# Fitting a minibinder to competence protein ComFB

How can a binder cover greasy side chains while accommodating the charges around them? This site on competence protein ComFB, from Negativicutes, poses that problem: its helices mix isoleucine and valine with acidic and basic residues. A 91-residue minibinder meets them with a β-sheet. All structures and outcomes here are computed predictions; no binding was measured.

Target sequence: MKIKNSMEDFVFSKINAILAEYGDVCKCEKCRTDIALLALNHLPPHYVCSDKGDTLTRLNLYQPENEVDMIREIAKAVEIVSVNPHHS

Starting binder: QEWEFGNYRARIFFMDNDGGENIYVLFRSKDKIIVAQVDRDSNAILSGYLEDSDSSRFRYREFSIDPDLAKDASEDSRRALLRKFAEFLEQ

## Design 1

Problem: Relative to the starting design, would Y49W be expected to raise or lower binding to the target?

Solution: Neither; predicted binding is about the same. On strand 5, binder Y49 lies against target V68, D69 and R72 and hydrogen-bonds to D69. Tryptophan keeps no lasting contact, suggesting that these interactions are dispensable here. The edit is not kept.

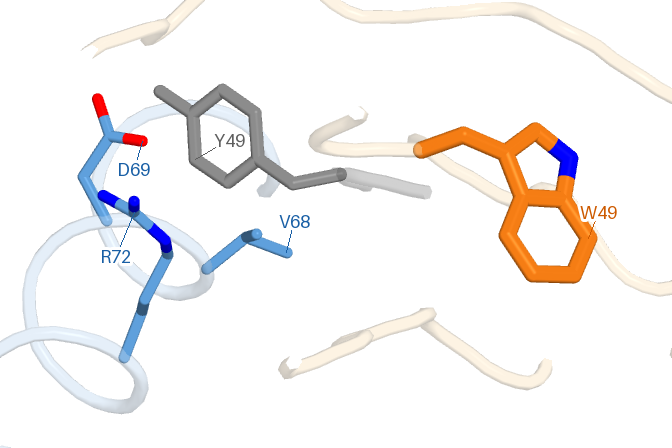
Y49W beside target V68, D69 and R72, with the old side chain gray, the new one orange and target residues blue. Each close-up shows one of several predicted models, with close polar atoms joined by dashes; a bond that most other predictions lack is treated as absent in the text.

## Design 2

Problem: Is the interaction with the target likely to be reinforced by R57V?

Solution: No, it is likely left as is. Valine removes the salt bridge from strand 6 to target D69. A new bridge between binder E51 and target K76 may compensate. The starting design stays.

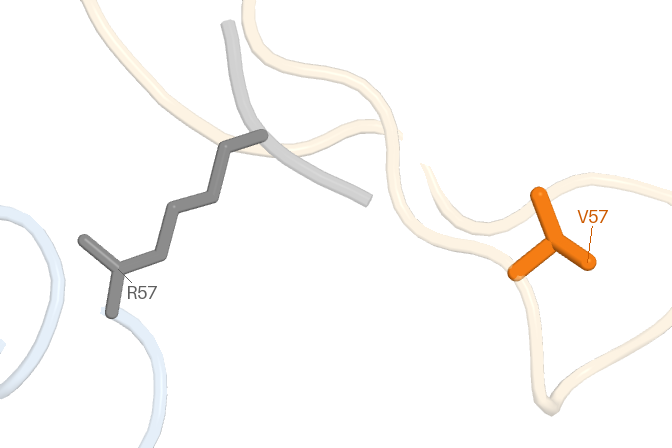
R57V, with the old binder laid onto the new pose and no target residue near enough to draw.

## Design 3

Problem: True or false: the N17E, Y24F, R28S, R57K variant would outperform the best design so far in binding the target.

Solution: False, it is predicted to underperform. N17E replaces hydrogen bonds to target K14 and E67 with a negative charge near E67. Y24F preserves packing but loses its hydrogen bond to that glutamate. R28S reduces the salt bridge with target E79 to a hydrogen bond, and R57K releases target D69. These polar losses may add up, but none is isolated.

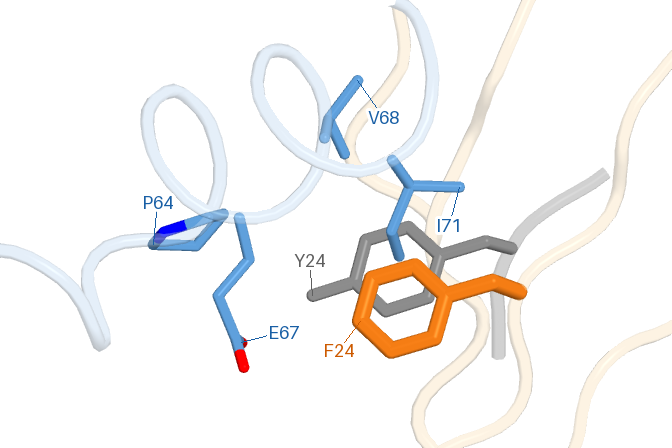
Y24F with target P64, E67, V68 and I71.

## Design 4

Problem: Does combining Y24T, L26M, L46H and Y49F compromise recognition of the target?

Solution: Yes, predicted recognition is severely compromised. Binder Y24 and Y49 ordinarily hydrogen-bond to target E67 and D69, respectively. The variant has no reliable placement, so its contacts are unknown. Removing the strand 3 ring that covers target V68 and I71 is one plausible cost.

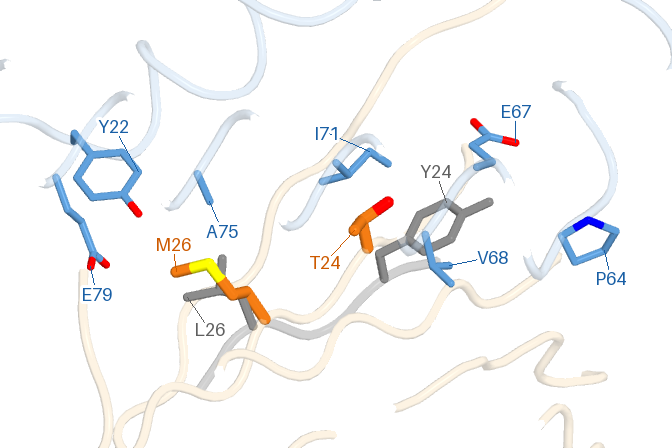
Y24T and L26M with target Y22, E67, V68, I71 and A75.

## Design 5

Problem: Relative to the best design so far, would R11P be expected to raise or lower binding?

Solution: Lower it sharply, most likely. On strand 2, binder R11 hydrogen-bonds to the backbone of target E21 and rests against Y22. With proline, no convincing complex emerges. Proline cannot donate that bond and also suits β-strands poorly, so either lost contact or a distorted sheet could be responsible.

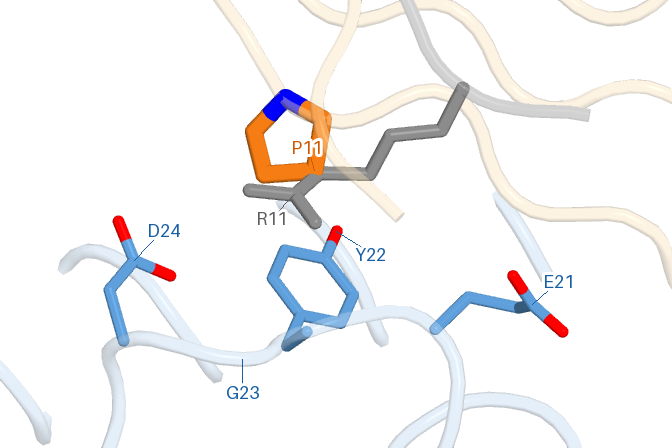
R11P laid onto the earlier design's pose, near target E21, Y22, G23 and D24.

## Design 6

Problem: Are Q1L, I33F, Q37A and D52S together likely to reinforce the interaction?

Solution: No, it likely stays much the same. Binder position 1 bonds to target E21 through its backbone, which leucine preserves. Binder F33 adds contact with target A75, while A37 only grazes target P64. D52S forfeits salt bridges to target R72 and K76, but binder E51 picks up K76. Gains and losses may cancel, and nothing is carried forward.

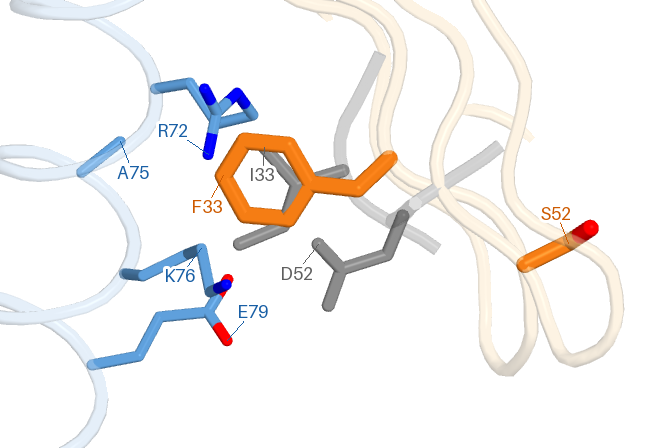
I33F and D52S with target R72, A75, K76 and E79.

## Design 7

Problem: True or false: the R11E, L26N, A36G, Y49H variant would bind better than the best design so far.

Solution: False, it is expected to fall far short. No dependable binding arrangement emerges. R11E puts an acid where arginine meets target E21, inviting repulsion. L26N adds polarity near target Y22, I71 and A75, and glycine may loosen strand 4. Any of these, or replacing binder Y49, could contribute.

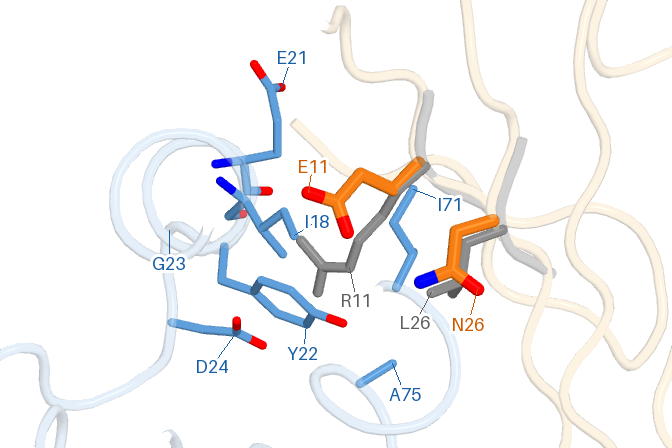
R11E and L26N laid onto the earlier design's pose, near target I18, E21, Y22, I71 and A75.

## Design 8

Problem: Does pairing M15I with I33M compromise recognition of the target?

Solution: No, predicted recognition improves. On strand 2, position 15 shifts from target I18 and I71 to K14 and I18. On strand 4, position 33 shifts from target R72 and K76 to A75 and K76. Binder L46 and S47 also gain contact with target P64. Strand-favoring isoleucine and flexible methionine may seat the sheet better, though their contributions cannot be separated. Both edits are carried forward.

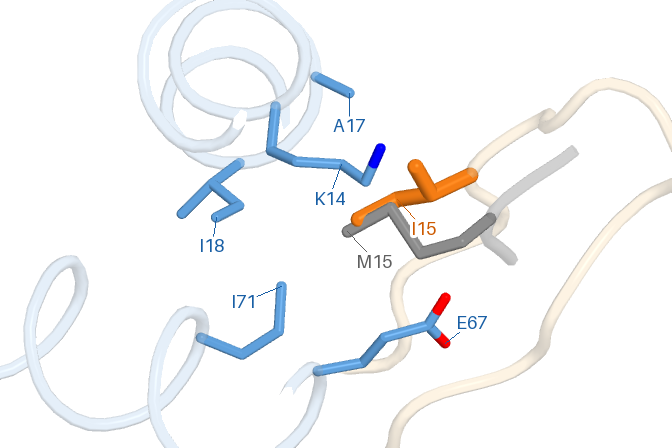
M15I with target K14, A17, I18, E67 and I71.

## Design 9

Problem: Relative to the best design so far, would R11Q, D18E, Y24M and L46I be expected to raise or lower binding?

Solution: Lower it greatly, most likely. The edits replace binder R11 at target E21 and Y22, the ring against target E67 and I71, and the leucine against target P64. Disturbing several footholds may be too much, but the modelled placement is too uncertain to show new contacts.

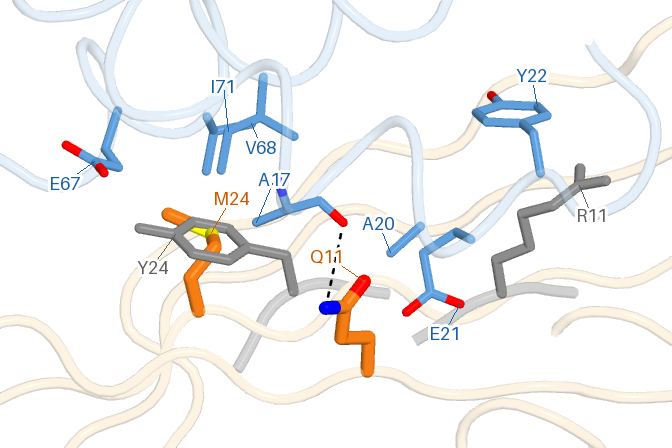
Y24M and R11Q with target E21, Y22, E67, V68 and I71.

## Design 10

Problem: Is the interaction likely to be reinforced by N17R and M33R?

Solution: No, it is likely badly undermined. Beforehand, binder N17 only brushes target E67, while M33 lies against target A75 and K76. Afterward, the binder cannot be reliably positioned. The arginines may meet repulsion, from target K14 near position 17 and from target R72 and K76 near position 33.

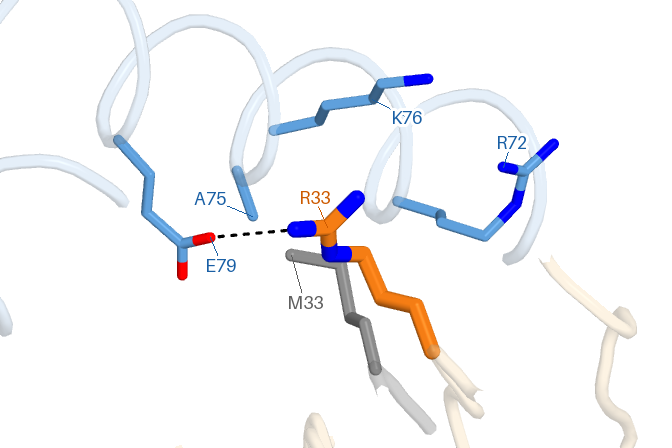
M33R with target R72, A75, K76 and E79.

## Design 11

Problem: True or false: the R11K, Y24F, L26K, R28K variant would outperform the best design so far in binding.

Solution: False, it is predicted to do far worse. No trustworthy complex forms in the model. Lysine keeps arginine's charge but lacks its broad hydrogen-bonding head, which may matter where binder R11 and R28 meet target E21 and E79. L26K also introduces charge near target Y22 and A75. No single cause is established.

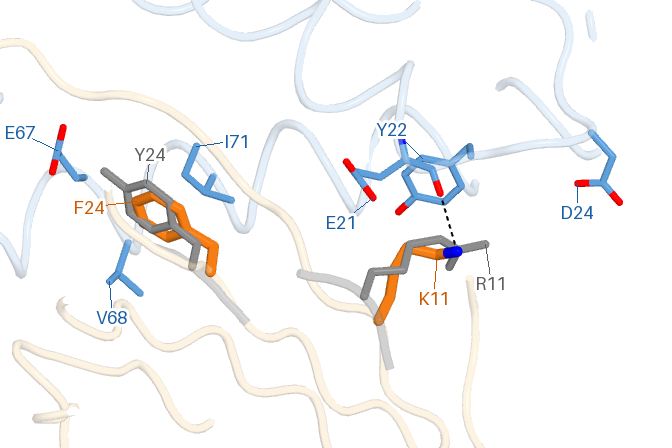
Y24F and R11K with target E21, Y22, E67, V68 and I71.

## Design 12

Problem: Do Y24D, M33Q, Q37F and Y49E compromise recognition of the target?

Solution: Yes, modelled recognition suffers heavily. Binder Y24, M33 and Y49, which cover target I71, A75 and R72 respectively, all become more polar, while a bulky ring replaces glutamine beside target P64. The new contacts are unresolved, but aspartate at position 24 could both sacrifice packing and repel target E67.

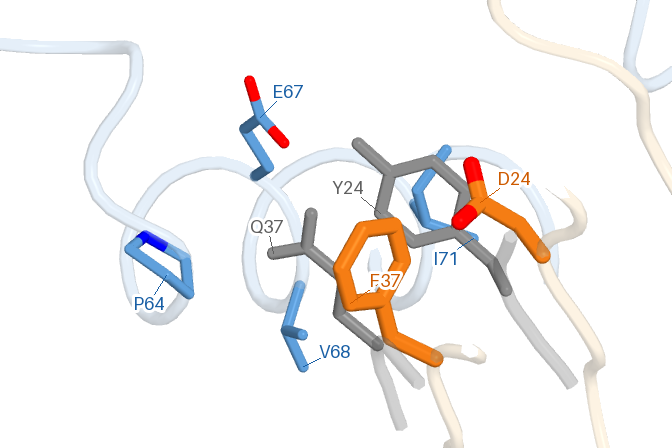
Y24D and Q37F laid onto the earlier design's pose, near target P64, E67, V68 and I71.

## Design 13

Problem: Would Y24N, V35S, Q37S and Y49H be expected to raise or lower binding relative to the best design so far?

Solution: Lower it, most likely. Binder N24 still reaches target I71 but loses E67. On strand 4, V35 nestles among target V68, I71 and R72, whereas serine merely skims V68 and R72. Binder S37 and H49 keep their positions' partners, so thinner central packing is a reasonable explanation.

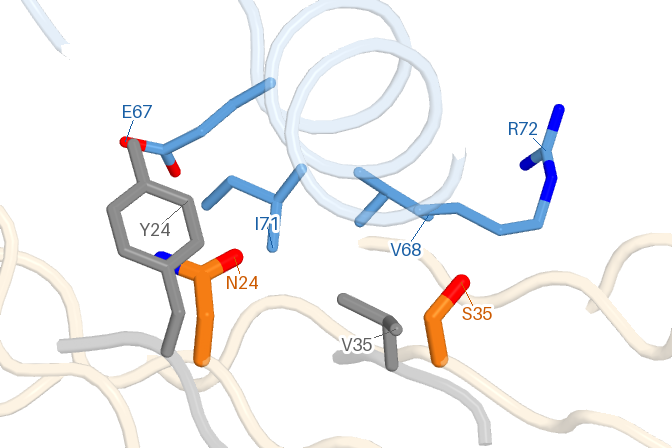
Y24N and V35S with target E67, V68, I71 and R72.

## Design 14

Problem: Is the interaction likely to be reinforced by N17E, D18E, Y49Q and L81I?

Solution: Yes, likely reinforced. Binder E17 gains a salt bridge to target K14, despite lying near E67. Loop residue E18 grazes target R58 and Y62, Q49 loosens its contact with target R72, and I81, in the binder's helix, has no stable target partner. Elsewhere, binder D52 bridges to target R72 and K76, and Y24 loses its hydrogen bond to target E67.

Better charge pairing may explain the gain, but N17E also appears in the poorer design 3 and cannot take sole credit. All four edits are kept.

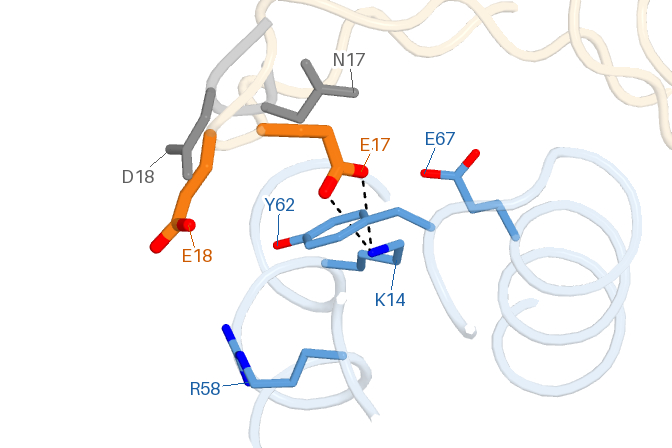
N17E and D18E with target K14, R58, Y62 and E67.

## Design 15

Problem: True or false: Y24F alone would improve on the best design so far in binding the target.

Solution: True, it is predicted to bind better. Phenylalanine sits against target E67 and I71 just as tyrosine does. Because the hydroxyl no longer bonds to E67, removing it may spare the cost of burying an unpaired polar group. In designs 3 and 11, the same edit comes with others and replaces a tyrosine that still makes that bond. Here binder E17 also gains contact with target Y62, and Y24F is kept.

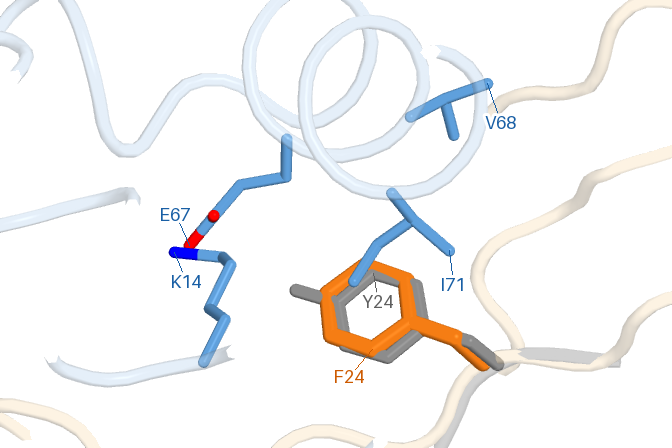
Y24F with target K14, E67, V68 and I71.

## Design 16

Problem: Does F58S compromise recognition of the target?

Solution: Yes, predicted recognition drops steeply. Neither side chain at this strand 6 position holds the target, so direct contacts do not explain it. Binder M33 and E51 lose backbone hydrogen bonds with target R72, and Q37 leaves target P64. The phenylalanine may support the binder's own fold.

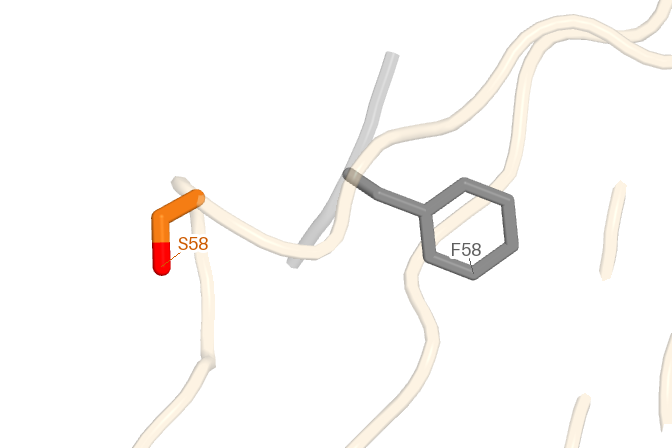
F58S, with the old binder laid onto the new pose and no target residue near enough to draw.

## What this target wants

Design 15 is the overall best, with far better predicted binding than the start. It carries M15I, N17E, D18E, Y24F, I33M, Y49Q and L81I.

Final binder: QEWEFGNYRARIFFIDEEGGENIFVLFRSKDKMIVAQVDRDSNAILSGQLEDSDSSRFRYREFSIDPDLAKDASEDSRRAILRKFAEFLEQ

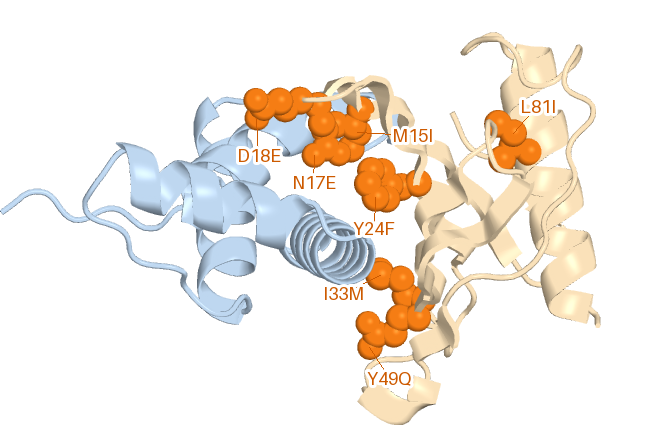
The final complex, with the target pale blue, the binder pale orange and side chains that differ from the start as orange spheres.

The predictions favor a nonpolar center. Binder F13, F24 and V35 together cover target I18, V68 and I71, flanked by I15 against target K14 and M33 against target A75 and K76. Position 24 appears to suit an aromatic ring, without a hydroxyl once that group lacks a partner.

Around this center, they favor arginine at binder position 11 for the backbone of target E21, along with complementary charges: binder E17 for target K14, R28 for target E79, and D52 for target R72 and K76. Binder positions 49 and 57 tolerate some change.

They disfavor proline at position 11 and serine in place of F58, even though the latter makes no steady contact with ComFB. Combined edits also caution, less decisively, against other replacements of binder R11, small polar residues at 24 and 35, and positive charge at 17 and 33.